The target is an SHSP domain-containing protein from Bacteroidota, possibly one domain of it: MSKKNVSKVKTYRYKDLSFPVSDNDDVYVEVKFKSNADIAATAINVPGPNDKEIEDSGIEVIGKGKDLRSEMTSIVTVVMFPSPVDDNIAMDYFINGKLIVSHDNPKTESENPIVVLLVKFPKL

The starting binder is an antibody Fv, its heavy and light chains each numbered sequentially: VH: EVQLQQSGPELVKPGASVKMSCKASGYTFTSYLMHWVKQKPGQGLEWIGYIWAALDITKYNEKFKGKATLTSDKSSSTAYMELSSLTSEDSAVYYCARIQGKGYWGQGTLVTVSA VL: DIVMTQSPATLSVTPGDRVSLSCRASQSISDDVHWYRQKSHESPRLLIKYAKYRISGIPSRFSGSGSGSDFTLSINSVEPEDVGVYYCQNFLDYPLTFGSGTKLEIK

The two are predicted to dock like this:
Amino acid sequence: MSKKNVSKVKTYRYKDLSFPVSDNDDVYVEVKFKSNADIAATAINVPGPNDKEIEDSGIEVIGKGKDLRSEMTSIVTVVMFPSPVDDNIAMDYFINGKLIVSHDNPKTESENPIVVLLVKFPKL
Amino acid sequence: EVQLQQSGPELVKPGASVKMSCKASGYTFTSYLMHWVKQKPGQGLEWIGYIWAALDITKYNEKFKGKATLTSDKSSSTAYMELSSLTSEDSAVYYCARIQGKGYWGQGTLVTVSA
Amino acid sequence: DIVMTQSPATLSVTPGDRVSLSCRASQSISDDVHWYRQKSHESPRLLIKYAKYRISGIPSRFSGSGSGSDFTLSINSVEPEDVGVYYCQNFLDYPLTFGSGTKLEIK
């Protein structure tokens, strides 16, 4: 049985992520995009109106702990036009300086991954 | 296009202080750490610290605590470093750098401490 | 502090030579190492991030390898423009630390 075509969009889901924070903590997300691509765009959807975006690598404040508890926060990275010389697509995700997900997929599995993190912020 | 433009060279006397600037353009200033690096003439690179302007968070190499003070101005997208109690050991080129992503470095600010 | 040890200190070569520059970390840093080249009177230029990912615009003759504590920057055919000092850098943990550099010279 042949493997699926690498050009297919594959979604990689990291569910049930939990990051306890105090009500008054500033919560910030960092993406370290390790490989290379023309487009590596991260959308951060939080409860309320303060959604954020990161191009390539970057850090964004997403809110206070108390404001993030009501619903899940989604962090979604879309990668397009990865460098032809890289064998892998890789990025690391941090919340408040702590690594929460390290993603790495071979391009033979997907050249256009969608990486989805679903995060809750329970009271510390 | 990302650019980091540093202030010009400084000739200063021992015991004085100097404050240099690094103006960032072509990207969202608050979305990245600004690092500072020292290079003495003919020598290697030493990390001084960073500032994250979004929350005014700084982190220092212990070696430079009390020597260097990092600040920023979000409205002008400018990071600053002040060096105090200057000695001949502080004579160096000082770089600002955005290390995250593709790596961007300023052109350097030469500080010469001379009696 | 993580110590980054580079060897050799100086490397004198003829254009077209294949060279390898070594960098050893005092503890495992996974793939959290960056490689820079600094030409005379210029700022450092990032060549390779995270041990092996070549930055856009860097010639294909440059490659990086290694994981853990031993890392190599390779130039498969040295050109005259490659003269400069090459630094590896720990990017795992603070303080960020650089190796002492390898100076690449043309005979």

The heavy chain meets target strands bearing Tyr28, Ile59 and Val61, edged by acidic Asp26, Glu30 and Glu60. The light chain meets target loops carrying Lys34, Ser35, Asn36 and Asp86. All structures and binding outcomes here are computed, and none has been measured.

## Round 1

What happens with proline in place of heavy Gly101 and glycine in place of heavy Lys102?

Result: Predicted affinity falls. Pro101 rests against target Ser57, but heavy Tyr32 loses its hydrogen bonds to the target backbone at Glu55 and Ser57. Position 102 makes no lasting contact either way, so the rigid proline is the likelier cause.

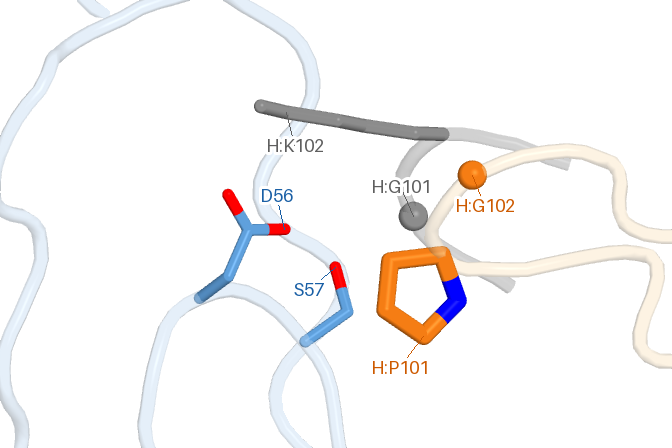
Heavy Pro101 and Gly102 near target Asp56 and Ser57, with old side chains gray, new ones orange and target residues blue. Dashes in these pictures mark polar contacts in a single prediction; the text goes by what most predictions agree on, which may be fewer bonds.

## Round 2

How does aspartate fare in place of light Tyr53?

Result: The modelled interaction gets much weaker, with no reliable placement of the antibody. This CDR-L2 ring lies against target Lys34, Ser35 and Asp86. Aspartate offers little packing surface and may repel Asp86.

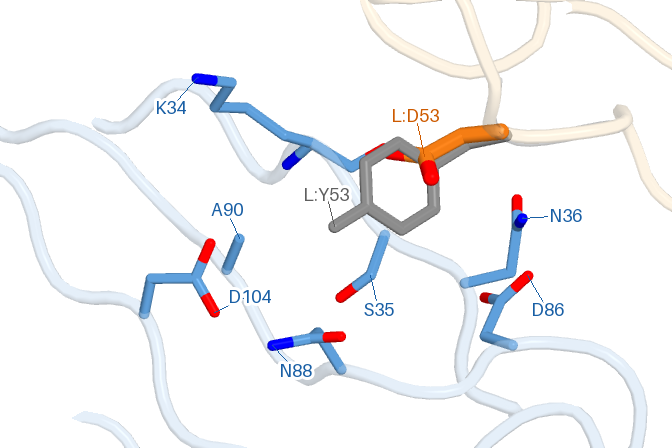
Light Asp53, overlaid on the baseline pose, near target Lys34, Ser35 and Asp86.

## Round 3

What about leucine in place of both heavy Tyr32 and heavy Gly101?

Result: The calculation strongly disfavors the pair and finds no dependable binding mode. Leucine cannot make Tyr32's side-chain hydrogen bonds, and at 101 it may crowd target Asp56 and Ser57. Either could be responsible.

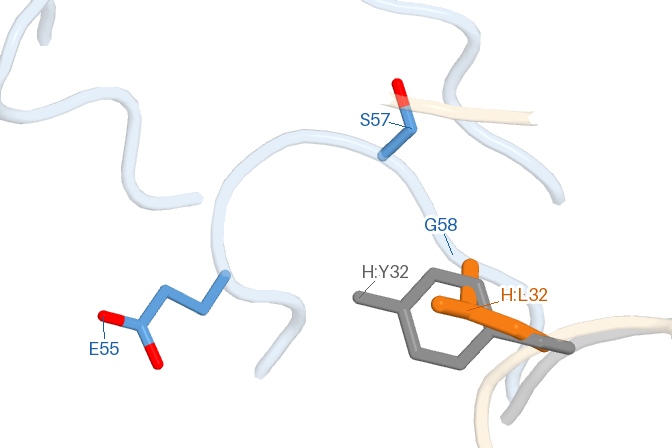
Heavy Leu32 with target Glu55, Ser57 and Gly58.

## Round 4

What follows from tyrosine in place of heavy Ser31 and asparagine in place of heavy Leu55?

Result: Predicted affinity falls sharply, and the pose becomes uncertain. Ser31 pairs backbone to backbone with target Ile59 and hydrogen-bonds to Glu60, while Leu55 covers Asp26 and Val61. A bulky ring may disturb the former, and a polar amide is a poor partner for valine.

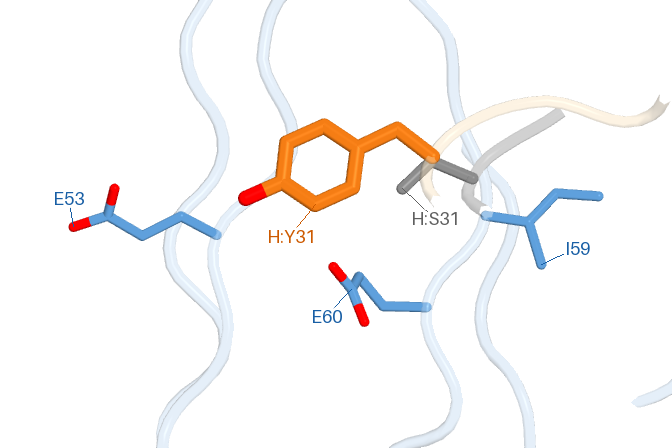
Heavy Tyr31 with target Glu53, Ile59 and Glu60.

## Round 5

And phenylalanine in place of light Tyr53?

Result: Predicted affinity holds steady, and the baseline stays. The ring keeps its packing on target Lys34, Ser35 and Asp86 and also reaches Asn88. Together with round 2, this suggests that the ring matters more than the hydroxyl.

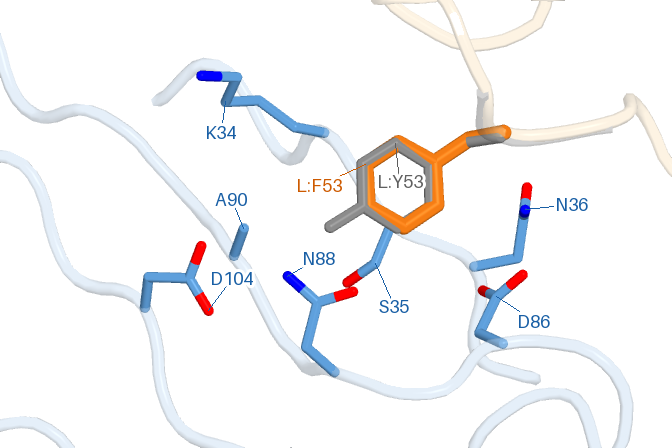
Light Phe53 among target Lys34, Ser35, Asp86 and Asn88.

## Round 6

What does leucine do in place of light Ile55?

Result: The design is predicted to bind more tightly and becomes the baseline. Both residues only graze target Asn36, so the contacts do not explain the gain.

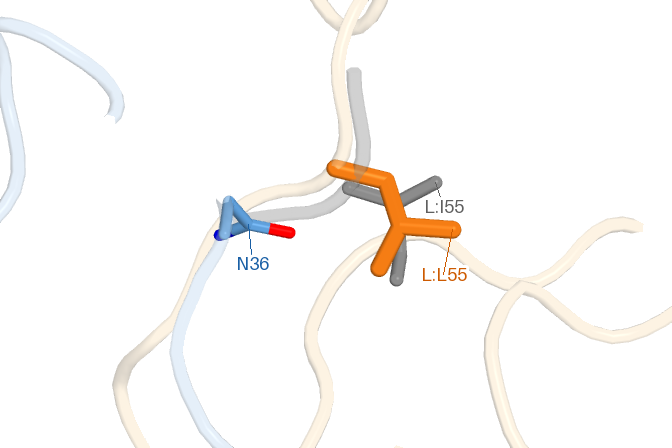
Light Leu55 beside target Asn36.

## Round 7

What comes of glutamate in place of light Phe91 and valine in place of light Pro95?

Result: The modelled interaction gets stronger, and both CDR-L3 replacements carry forward. Phe91 hardly meets target Lys32, whereas Glu91 forms a salt bridge with it, and light Tyr53 now engages Asn88. The charge pairing is a plausible cause, but Val95, though out of contact, may help by reshaping the loop.

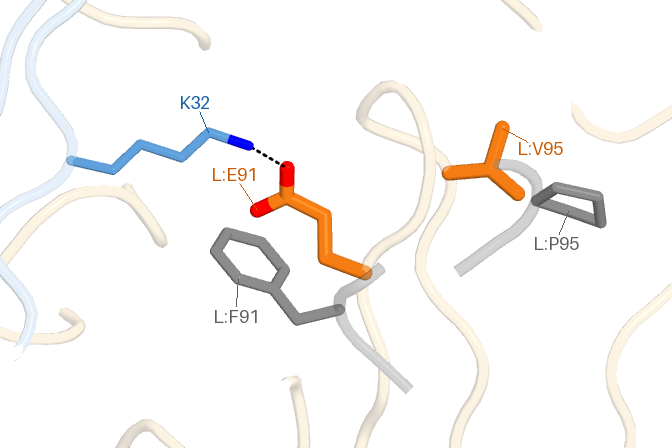
Light Glu91 and Val95 with target Lys32.

## Round 8

How about phenylalanine in place of heavy Tyr32 and proline in place of light Val95?

Result: This variant is predicted to bind more weakly. Phe32 still packs on target Ser57 and Gly58 but lacks the hydroxyl that bonds to the backbone. Pro95 stays off the target, yet light Tyr53 loses Asn88, and light Asp32 and Asp92 sit close, like charge against like.

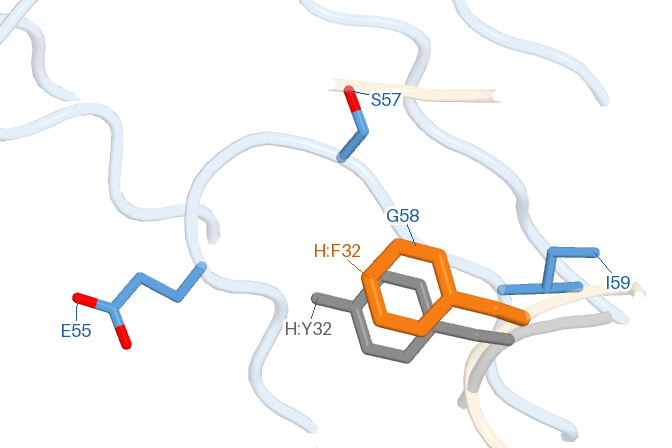
Heavy Phe32 with target Glu55, Ser57 and Gly58.

## Round 9

What is the effect of glutamate in place of light Arg54 and valine in place of light Tyr94?

Result: Predicted affinity drops steeply, and the pose moves. Glu54 retains the backbone hydrogen bond to target Asn36, but Val94 loses the tyrosine's packing and hydrogen bond with Glu30. That loss may be the cause, although reversing the charge at 54 could also hurt.

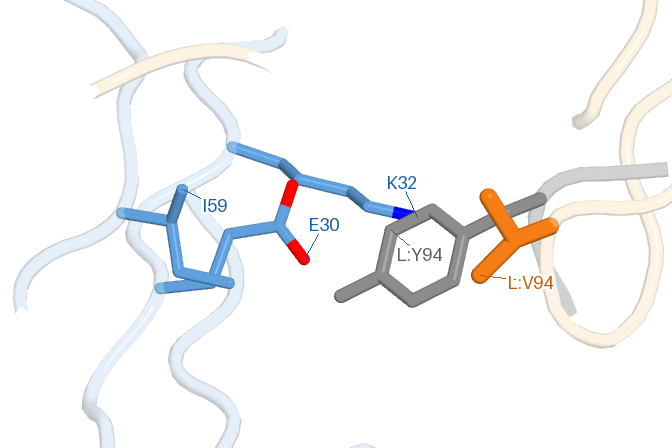
Light Val94 with target Glu30, Lys32 and Ile59.

## Round 10

Suppose phenylalanine stands in place of heavy Tyr32, with glutamate in place of light Asp93?

Result: The modelled interaction is about the same, so neither is kept. Position 93 has no lasting target contact, and Phe32 again gives up the backbone hydrogen bonds. They appear dispensable, which points toward Pro95 as the cost in round 8.

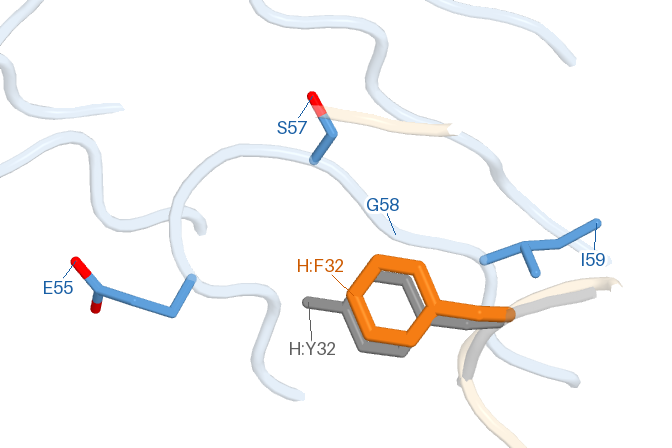
Heavy Phe32 near target Ser57, Gly58 and Ile59.

## Round 11

What about tyrosine in place of heavy Leu55 and aspartate in place of heavy Gly101?

Result: The pair is heavily disfavored by the calculation. Leu55 fits against target Asp26, Tyr28 and Val61, while tyrosine keeps only Val61. Asp101 gains a hydrogen bond to Ser57 but brings negative charge close to Asp56. Lost packing and repulsion may both contribute.

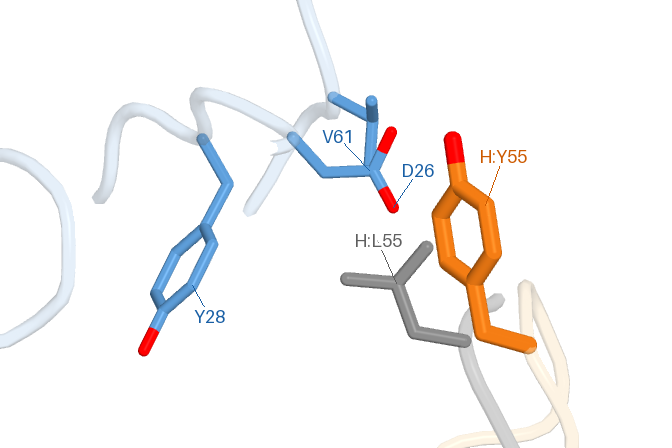
Heavy Tyr55 with target Asp26, Tyr28 and Val61.

## Round 12

How does phenylalanine in place of heavy Tyr32 combine with asparagine in place of light Tyr50?

Result: Predicted affinity changes little, and the baseline stands. Phe32 packs as before, without the hydrogen bonds. The smaller Asn50 still touches target Lys34, and light Asp31 and Lys49 add packing there, perhaps compensating for the missing ring.

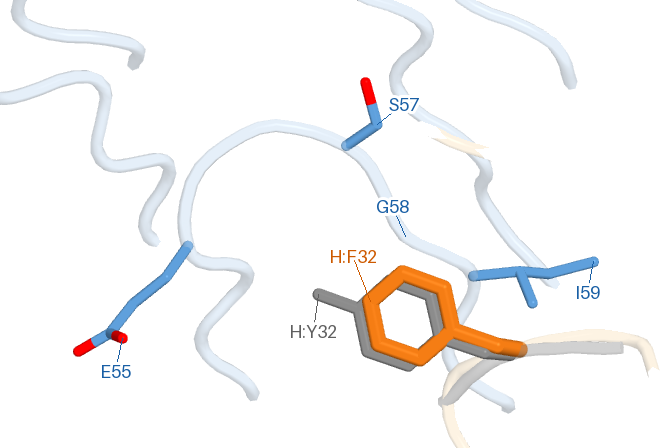
Heavy Phe32 by target Glu55, Ser57 and Gly58.

## Round 13

What happens with glutamate in place of light Asp31 and tyrosine in place of light Lys49?

Result: The design is predicted to bind far more weakly, and no convincing complex emerges. In the baseline, Asp31 forms a salt bridge with target Lys34, and framework Lys49 hydrogen-bonds to the Phe33 backbone. Glutamate preserves the charge, so the bulky tyrosine is the likelier problem, though neither is tested alone.

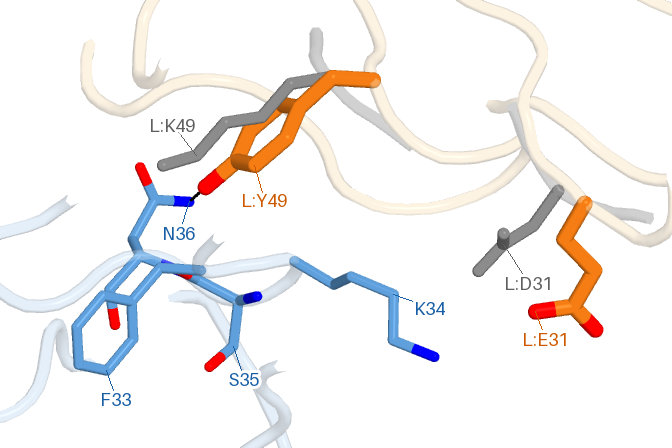
Light Tyr49 and Glu31 with target Phe33, Lys34, Ser35 and Asn36.

## Round 14

And glycine in place of heavy Lys102, with isoleucine in place of light Leu55?

Result: The calculation shows no clear preference, so the baseline remains. Only glancing contacts with target Asp56 and Asn36 disappear. Since this undoes round 6 at no evident net cost, leucine's advantage may depend on its surroundings.

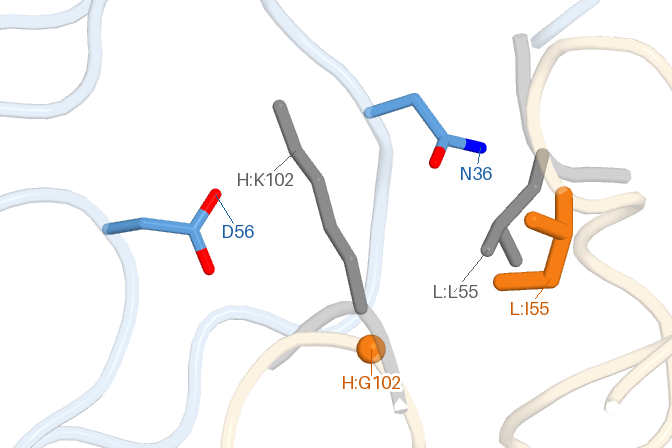
Heavy Gly102 and light Ile55 with target Asp56 and Asn36.

## Round 15

What follows from phenylalanine in place of heavy Ser31 and glycine in place of light Tyr53?

Result: The modelled interaction weakens greatly, and the antibody docks differently. Phe31 lies on target Ala41, Thr42, Glu53 and Ile54, without serine's bonds to Ile59 and Glu60, while Gly53 loses all of tyrosine's contacts. Each chain appears to lose an anchor.

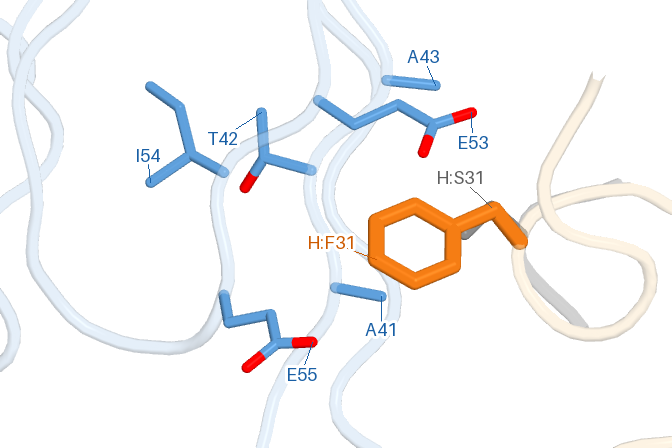
Heavy Phe31 near target Ala41, Thr42, Glu53 and Ile54, with the old binder overlaid on the new pose.

## Round 16

How do histidine in place of heavy Tyr32 and serine in place of heavy Gln100 fare?

Result: Predicted affinity rises, and both enter the baseline. His32 only brushes target Ser57 and Gly58, and Ser100 gives up the hydrogen bond to Glu30, while heavy Leu33 gains packing on Ile59. Smaller side chains may let that patch settle, but the contacts do not clearly explain the gain.

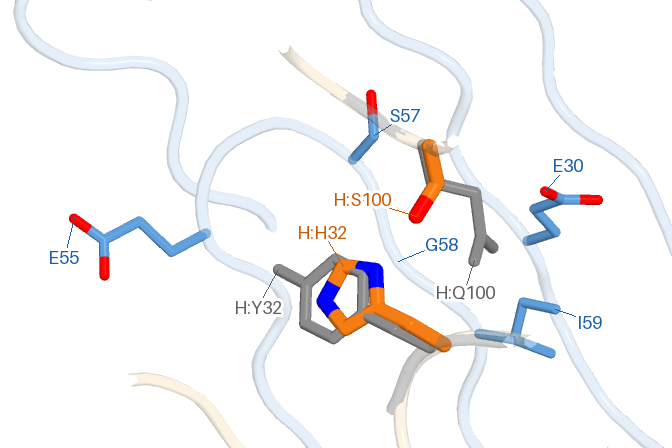
Heavy His32 and Ser100 with target Glu30, Ser57, Gly58 and Ile59.

## Round 17

What about lysine in place of heavy Gly101 and phenylalanine in place of light Glu91?

Result: The variant is disfavored by the calculation. Lys101 gains a salt bridge with target Glu55 and packs on Asp56, but Phe91 forfeits the bridge to Lys32. The lost bridge may be worth more, or position 101 may suit only a very small residue.

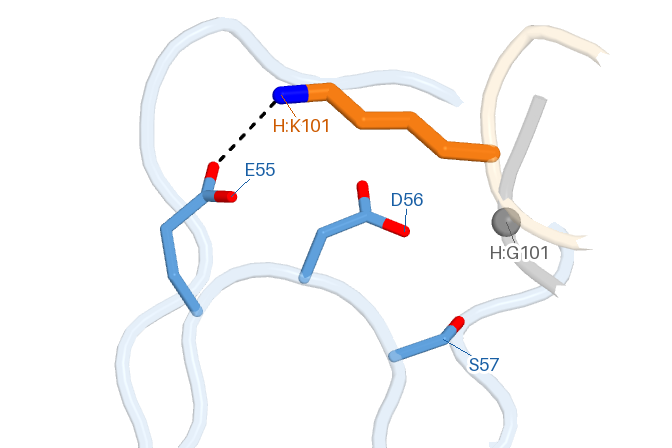
Heavy Lys101 with target Glu55, Asp56 and Ser57.

## What the target wants

The best design carries heavy His32 and Ser100 and light Leu55, Glu91 and Val95, and is predicted to bind far more tightly than the start: VH: EVQLQQSGPELVKPGASVKMSCKASGYTFTSHLMHWVKQKPGQGLEWIGYIWAALDITKYNEKFKGKATLTSDKSSSTAYMELSSLTSEDSAVYYCARISGKGYWGQGTLVTVSA VL: DIVMTQSPATLSVTPGDRVSLSCRASQSISDDVHWYRQKSHESPRLLIKYAKYRLSGIPSRFSGSGSGSDFTLSINSVEPEDVGVYYCQNELDYVLTFGSGTKLEIK

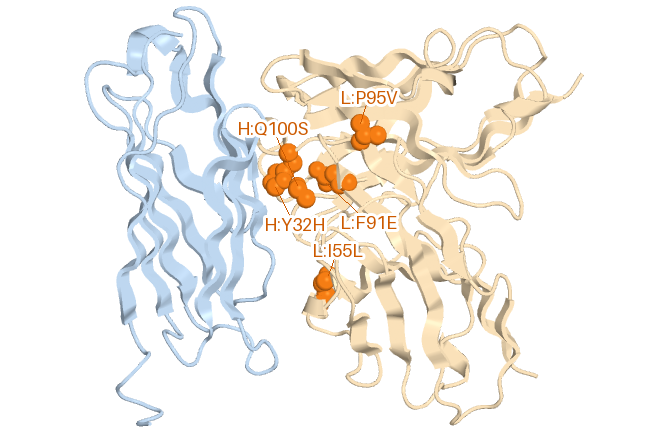
The whole complex, with the target pale blue, the binder pale orange and side chains changed from the start as orange spheres.

On the heavy chain, the predictions favor a small Ser31 bonding to target Ile59 and Glu60, with hydrophobic Leu33, Trp52 and Leu55 covering the patch of Tyr28, Ile59 and Val61. On the light chain, they favor acidic Asp31 and Glu91 facing target Lys34 and Lys32, an aromatic ring at 53, Tyr94 against Glu30, and Lys49 and the Arg54 backbone bonding to the Ser35–Asn36 loop. The hydroxyl of heavy Tyr32 and the ring of light Tyr50 appear optional.

The calculation argues against stripping the ring from light 53 or putting acids beside target Asp86 or Asp56. It also disfavors every variant with a ring at heavy 31 or a replacement of heavy Gly101 or Leu55, although each of those comes paired with another change.